The starting design is a 123-residue nanobody that sits against a largely helical face of its target, a DUF86 domain-containing protein from Clostridiaceae. Every structure and outcome here is a computed view of the interface, not a lab result.

Target sequence: MNQNENIEILSEAVGYCEKLYSGMNKMVINISERNLIDIETYFKNILEGFNWVLEVSVYASRIIGEKLDLKQIQEKIQKYIDGYNNLDLLYVADVVEFELMPQVEIFYDIINRTLSNI

Starting design: EVQLVESGGGVVQPGGSLRLSCAASGFTLSRYIMYWYRQAAGIERELIAAIFPRGGTYYVDSVKGRFTISRDNSENTMYLQMNSLRAEDTGLYYCARFLIDSNITKAIIEFIWGQGTLVTVSS

Predicted starting complex, target first:
């Protein structure tokens, strides 16, 4: 029986937020430098990683009694998807830098505070 | 289609026990964090327990030691065993899953709830 699984998932997500944030920043820099070689891989990996951290963050937020604005978060993800599908990569970089990366900061804070209180 | 159906609610005296069920369809229950929430009249739904893919559990302090969450993967069903029930445990009990269904065209992010099952602890 994995009696510490909630702590393990929260701890794993803290570390992953740092890696995700770094990968987001790298994507923004790569786009700004017109380095698009791995852009589809970045797009997919960031989306998958963001969604996983979102799931953990929703759990964490419910433990500490704080609400995430799920409609606003959904809108940010939709902008990311739409920008990529429209091939508007400068817009994608803006969404990543000014909407998704700040959201990951919120996730990081919530998860860390949850870990401190359990 | 992802659906959750709660059952097993009823009227019980303080100190009594009930077992709630949450039947899941449209997804494999054991692959996701599953939640039990309750809602007393006039209050927002509150988290009471969660079960994780590998079987780990979490309980809020007010139910810890009295409630036990479990699942039967062959029946794709989650349970909440409620013992030593108190008047403050009265409310609608919901099972829930947080759904993320993102793909290359759309993002869907929402809690999926069952209809709720009523637990009344009468004194």
């Amino acid at each position: 029986m994995n009696q510490n699984e909630n702590i393990e998932i929260l701890s794993e997500a803290v570390g992953y937020c740092e890696k995700l944030y770094s990968g987001m920043n790298k994507m923004v820099i790569n786009i700004s430098e017109r380095n698009l070689i791995d852009i589809e891989t970045y797009f997919k990996n960031i989306l998958e990683g963001f969604n996983w951290v979102l799931e953990v963050s929703v759990y964490a937020s419910r433990i500490i009694g704080e609400k995430l604005d799920l409609k606003q978060i959904q809108e940010k993800i939709q902008k990311y998807i739409d920008g990529y599908n429209n091939l508007d990569l400068l817009y994608v970089a803006d969404v990543v830098e000014f909407e998704l990366m700040p959201q990951v900061e919120i996730f990081y804070d919530i998860i860390n505070r949850t870990l401190s209180n359990i | 289609e992802v659906q959750l159906v709660e059952s097993g609610g009823g009227v019980v005296q303080p100190g009594g026990s009930l077992r709630l069920s949450c039947a899941a369809s449209g997804f494999t229950l054991s692959r996701y964090i599953m939640y039990w929430y309750r809602q007393a009249a006039g209050i927002e739904r509150e988290l009471i327990a969660a079960i994780f893919p590998r079987g780990g559990t979490y309980y809020v302090d007010s139910v810890k030691g009295r409630f036990t969450i479990s699942r039967d993967n062959s029946e794709n069903t989650m349970y909440l065993q409620m013992n030593s029930l108190r008047a403050e445990d009265t409310g609608l009990y919901y099972c829930a899953r947080f759904l993320i269904d993102s793909n290359i065209t759309k993002a869907i992010i929402e809690f999926i709830w069952g209809q709720g099952t009523l637990v009344t602890v009468s004194s």

Numbering runs sequentially along each chain, without an antibody scheme. The binder's CDR2 covers the target's N-terminal helix, where binder R54 pairs with target E5 and E8. From CDR3, F98, I100, I109 and F111 share a hydrophobic patch around target L54, V58 and L70, while the loop's backbone hydrogen-bonds to target Q74, Q78 and N85.

Each variant is built from, and compared with, the parent sequence, meaning the best design so far.

Against the target, F98Y with I104V makes for a far worse predicted binder. In the parent, F98 lies against target L54, E55, V58 and L70, and the I104 backbone bonds to target N85. Burying a tyrosine hydroxyl could be costly, but the variant has no reliable pose to confirm it.

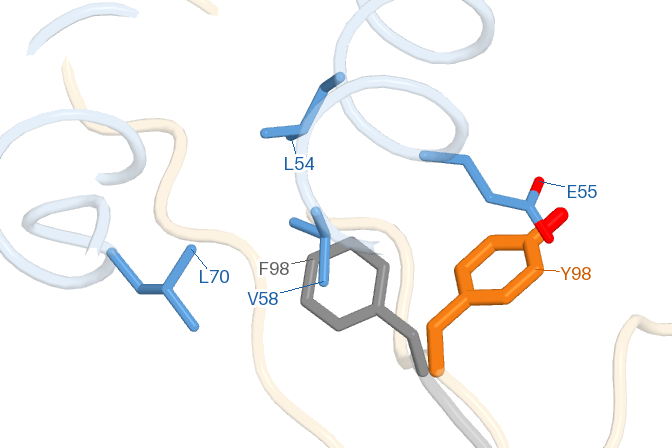
F98Y laid onto the parent's pose, with the old side chain gray, the new one orange, and target L54, E55, V58 and L70 blue. In every panel, a dashed line is a polar contact in that particular model; only those that persist from model to model count as bonds in the text.

For the I33N, I108Q and I109Q variant, the result is a large loss in predicted binding. I33 and I108 only graze the target in the parent, whereas I109 nestles against target L54, Q74 and I77. No dependable pose emerges, perhaps because polar amides replace three greasy side chains.

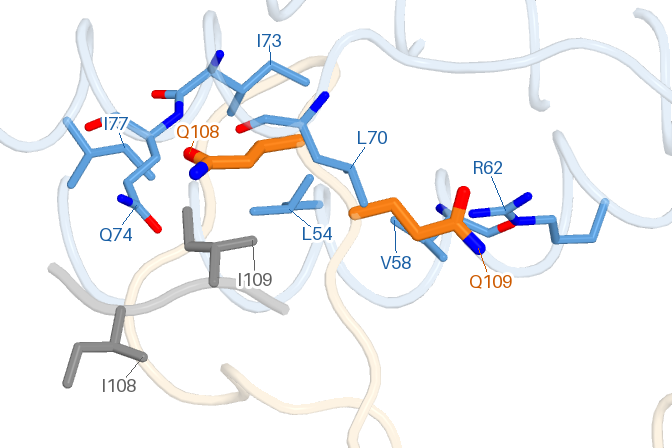
I109Q and I108Q on the parent's pose, with target L54, L70, Q74 and I77.

Y58I and F98V modify the binder next, and its predicted affinity falls sharply. Both remove aromatic rings, one from target I63 and one from the hydrophobic patch. The variant cannot be placed with confidence, and neither substitution can be singled out.

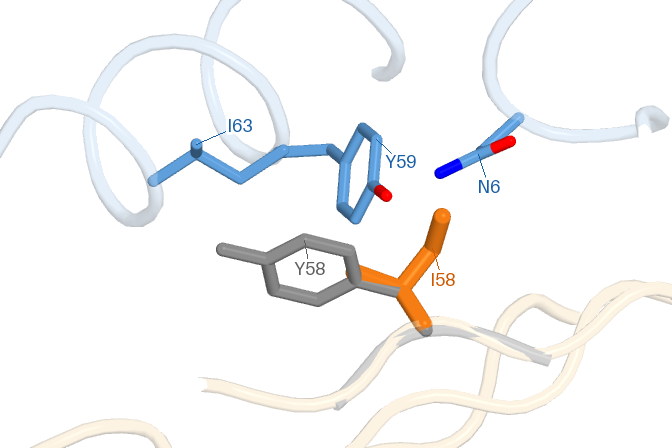
Y58I on the parent's pose, with target N6, Y59 and I63.

Under A50P, I108W and F111N, modelled affinity moves steeply downward. Of the original residues, only F111 makes substantial contact, with target V58, R62 and L70. Proline could strain the backbone and tryptophan could crowd its neighbours, but the new pose is too uncertain to tell.

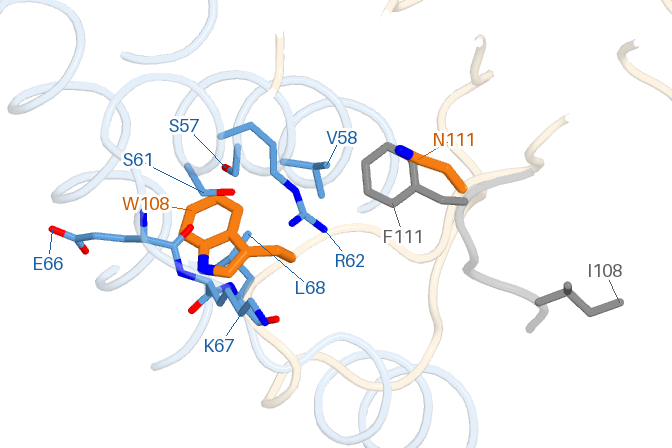
I108W and F111N on the parent's pose, with target V58, S61 and R62.

I109V alone makes for a much weaker predicted binder. Valine is one carbon smaller than the isoleucine that meets target L54, Q74 and I77, yet no reliable pose remains. The contacts do not explain so large an effect.

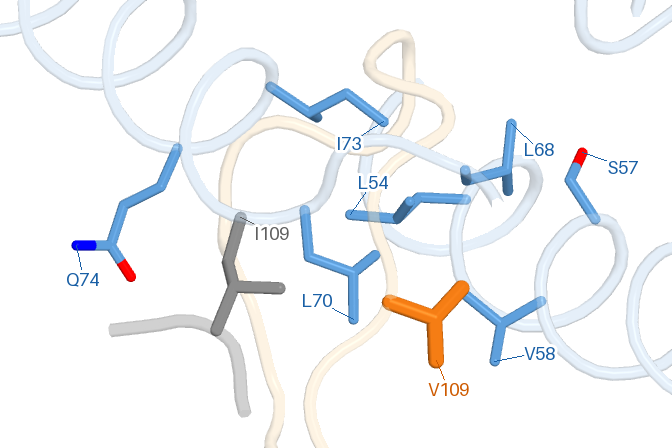
I109V on the parent's pose, with target L54, L70, I73 and Q74.

For T105W with F111I, computed binding shows a large loss relative to the parent sequence. The T105 backbone originally bonds to target Q78, and F111 covers target V58, R62 and L70. Added bulk or a lost ring might disturb CDR3, though there is no trustworthy pose to inspect.

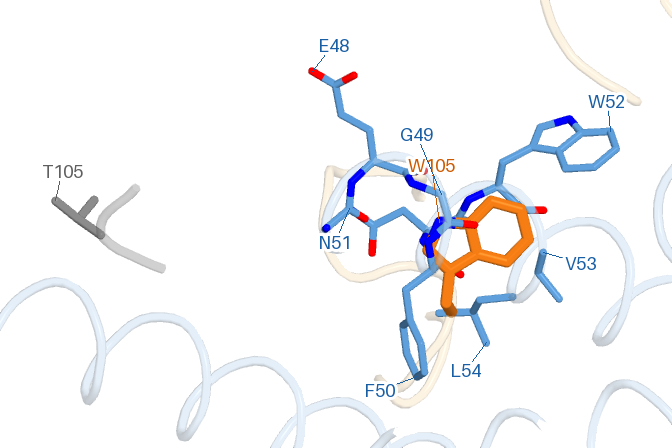
T105W on the parent's pose, with target L47, N51 and L54.

With T105M and F111W, expected affinity falls a long way. The same two sites both receive larger side chains, and again the binder's placement is uncertain. Crowding is one possible cause. The starting design remains the parent.

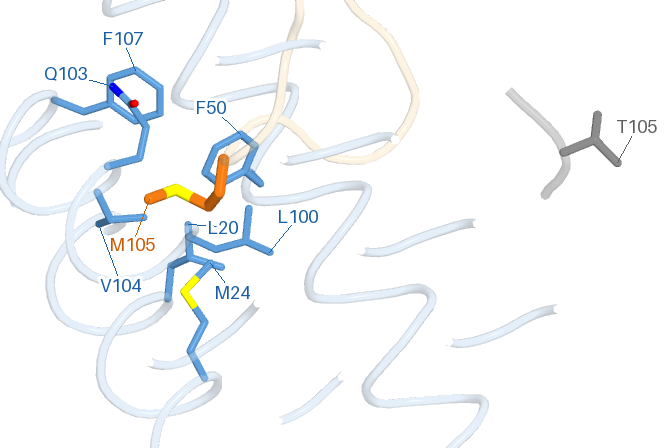
T105M on the parent's pose, with target L20, M24, F50 and F107.

Under F52V and Y58N, predicted affinity moves strongly upward. F52 touches target E5, N6, I9 and Y59, while valine keeps only Y59, and N58 still meets target I63. Binder R54 loses several polar contacts, but A50 settles against target Y59, the T57 backbone bonds to target N6, and A107 rests on target Q78. The smaller pair may let CDR2 seat better, and both carry forward.

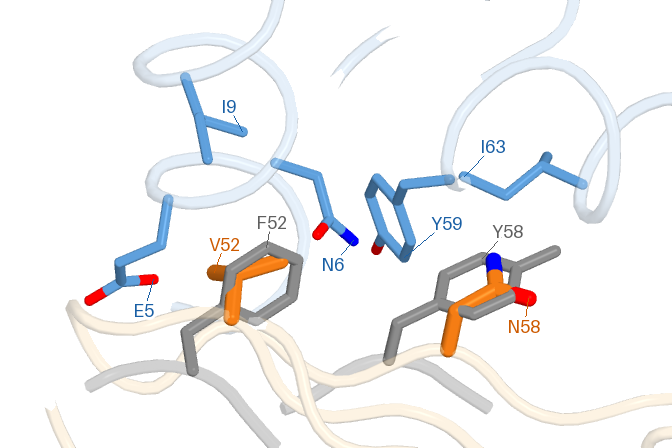
F52V and Y58N with target E5, N6, I9, Y59 and I63.

F98L makes for a far better predicted binder and joins the parent sequence. Phenylalanine spans target L54, E55, V58 and L70, whereas leucine keeps just V58. Meanwhile, binder S102 gains contact with target L47, suggesting that a smaller hydrophobe lets the rest of CDR3 settle.

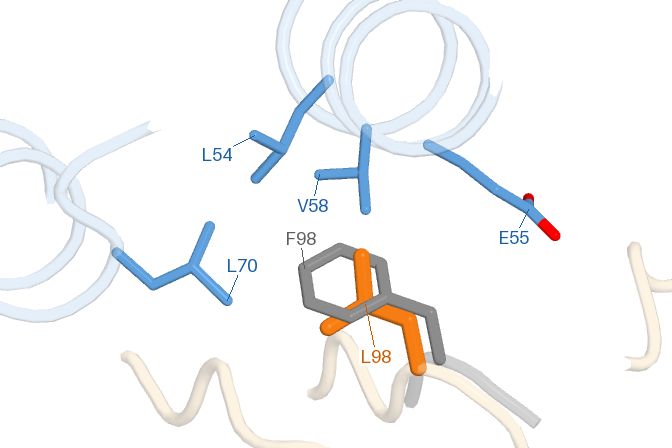
F98L with target L54, E55, V58 and L70.

For D101E, T105G and I109V, the result is a gain in modelled binding, and all three are kept. Position 101 has no steady contact before or after. G105 retains the backbone bond to target Q78, though I104 loses its bond to target N85. V109 gives up target I73 but holds L54, L70 and Q74. These contacts do not explain the gain, but I109V, so damaging earlier, evidently depends on its context.

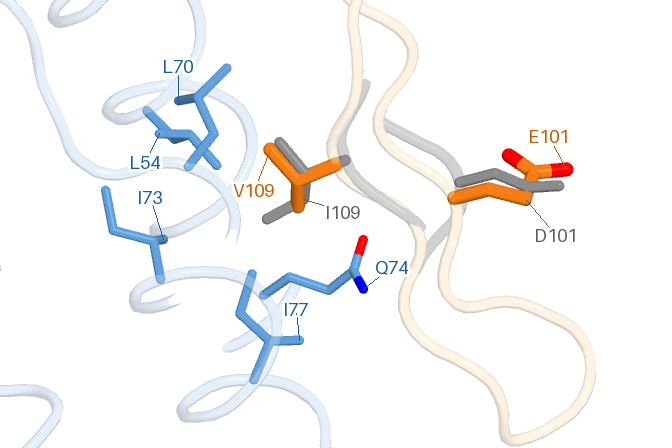
I109V and D101E with target L54, L70, I73, Q74 and I77.

G56I modifies the binder, and its computed affinity falls steeply. Glycine only brushes target N2, E5 and N6, whereas isoleucine presses on E5. The pose shifts, and binder I33 and A50 lose their hold on target E55 and Y59, respectively. There seems to be little room for a side chain here.

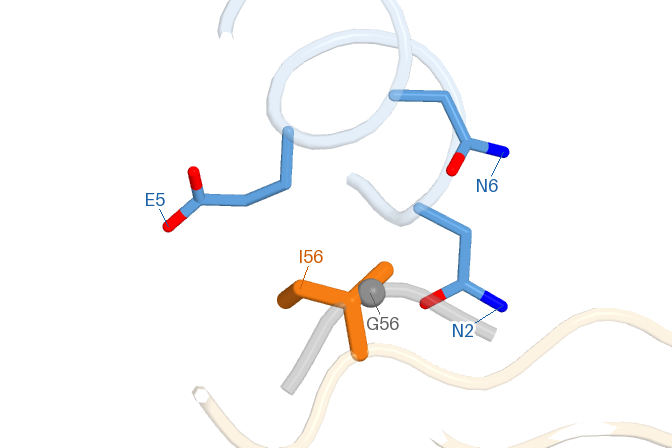
G56I with target N2, E5 and N6.

Under I33V and G56A, predicted affinity moves downward. V33 preserves the contacts with target E55 and Y59, and A56 adds packing against target E5 and N6, plus a backbone bond to E5. More contact need not mean a better fit, although either substitution could be responsible.

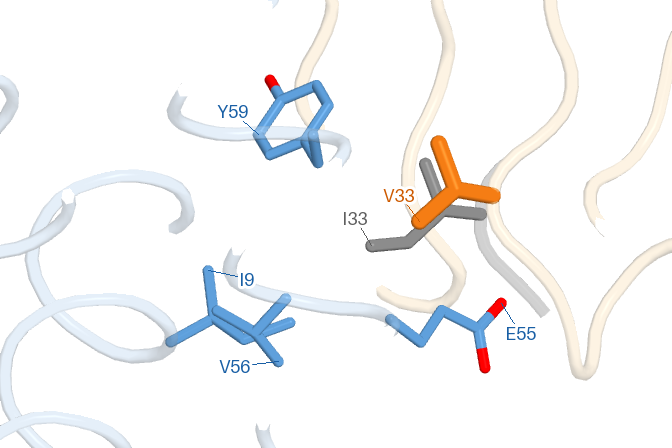
I33V with target I9, E55, V56 and Y59.

S102G makes for a far worse binder in the prediction. Serine rests on target L47 and hydrogen-bonds to target N51. Glycine holds neither contact and the pose shifts, so the serine probably helps anchor CDR3.

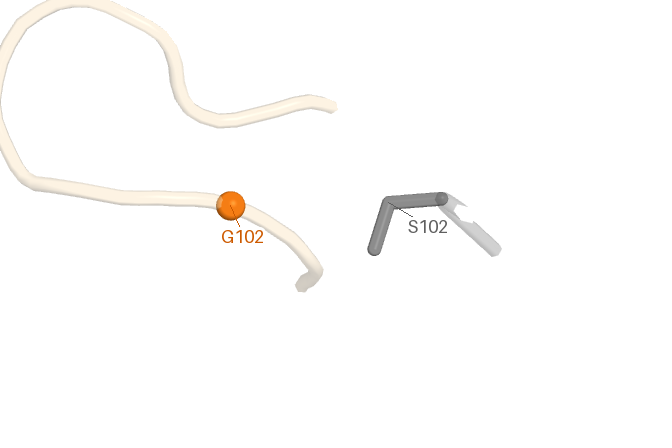
S102G, with the old binder laid onto the new pose and no target residue near enough to draw.

For the reversal L98F, the result is a loss in predicted binding. The ring regains target L54, E55 and L70, but binder V109 loses target L54, and the backbone bond to target Q74 passes from V109 to A107. Phenylalanine appears to gain its contacts at a neighbour's expense, and leucine stays.

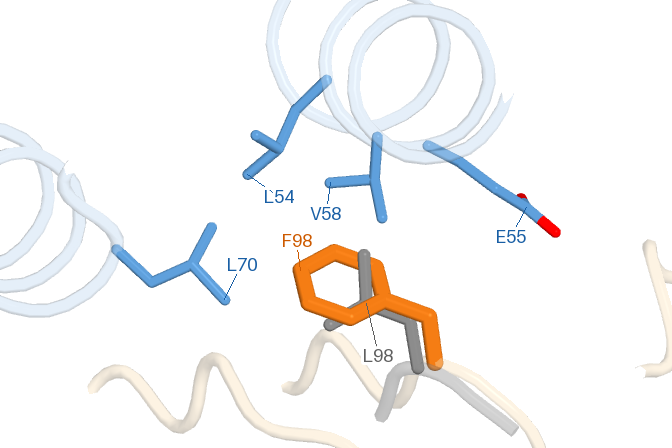
L98F with target L54, E55, V58 and L70.

With A107V and F111D, expected affinity holds about steady. V107 keeps its packing on target I77 and Q78 and bonds to Q74, while the backbone bonds from binder 105 and 107 to Q78 disappear. D111 trades the ring's packing for a salt bridge to target R62. Gains and losses may cancel, and the parent is retained.

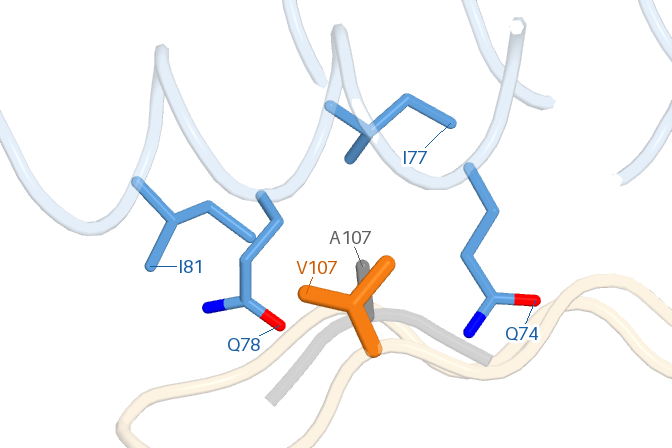
A107V with target Q74, I77, Q78 and I81.

Under Y32R and V52N, modelled affinity moves upward. Y32 hardly reaches target E55, but arginine forms a salt bridge with it. N52 keeps valine's contacts with target I9 and Y59 and adds hydrogen bonds to N6 and Y59. Both plausibly help by giving polar target groups a partner, and both carry forward.

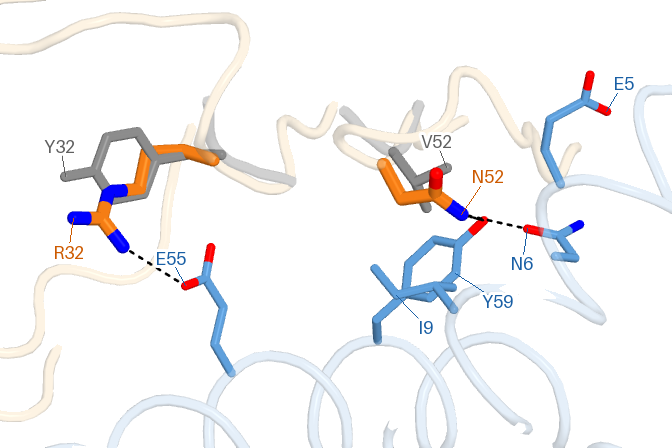
V52N and Y32R with target N6, I9, E55 and Y59.

G56H, G105A and I108L together make for a much worse predicted binder. Histidine pushes against target E5 and E8, while binder N52 loses target Y59 and R54 comes off target E5. A105 drops the backbone bond to target Q78, and position 108 stays peripheral. Either glycine replacement could account for the decline.

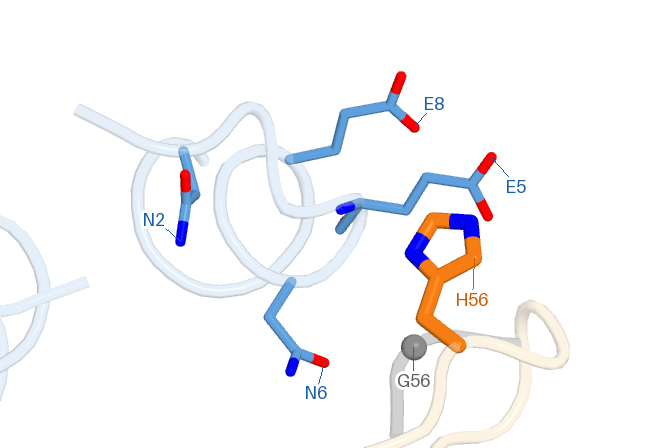
G56H with target N2, E5, N6 and E8.

For G105Q with A107L, computed binding shows a loss relative to the parent sequence. Both positions keep their backbone bonds to target Q78. L107 shifts some packing from Q78 to target Q74 and bonds to it, while binder V109 loses its own Q74 bond. The extra bulk may unsettle this stretch of CDR3.

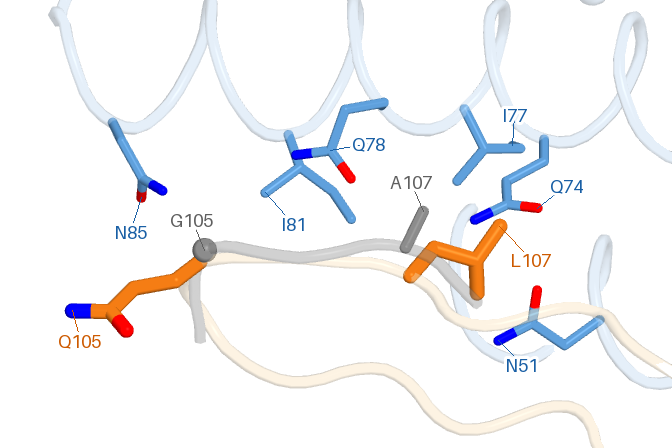
A107L and G105Q with target Q74, I77, Q78 and I81.

The best design overall carries Y32R, F52N, Y58N, F98L, D101E, T105G and I109V. It is predicted to bind far better than the start, with a confidently modelled interface.

Final design: EVQLVESGGGVVQPGGSLRLSCAASGFTLSRRIMYWYRQAAGIERELIAAINPRGGTNYVDSVKGRFTISRDNSENTMYLQMNSLRAEDTGLYYCARLLIESNIGKAIVEFIWGQGTLVTVSS

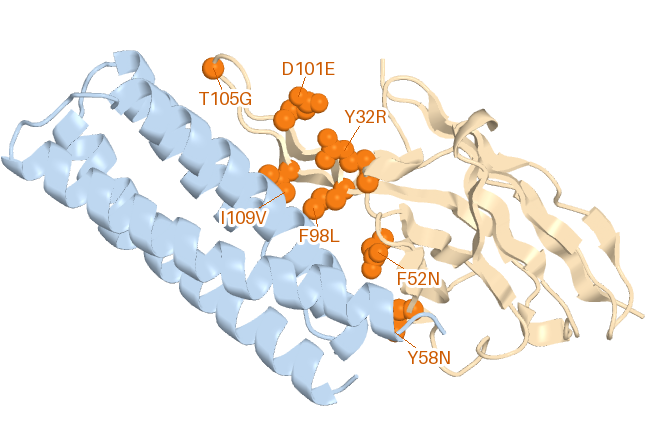
The whole final complex, with the target pale blue, the binder pale orange, and side chains that differ from the start as orange spheres.

Around the target's N-terminal helix, E55 and Y59, the predictions favor compact residues and matched polar groups. Binder R32 pairs with target E55, R54 pairs with target E8 and E12, and N52 hydrogen-bonds to target N6 and Y59. Binder I33, Y35 and A50 gather around that same tyrosine, with N58 against target I63.

Along CDR3, they favor moderately sized hydrophobes at L98, I100 and V109 over target L54, V58 and L70, a serine at 102 for target N51, and small residues at 105 and 107, whose backbones bond to target Q78. Binder F111 covers target V58, R62 and L70, though aspartate is tolerated there alongside A107V. The things to avoid, by these predictions, are an aromatic ring at binder position 98, a side chain at 56, and stripping S102 back to glycine.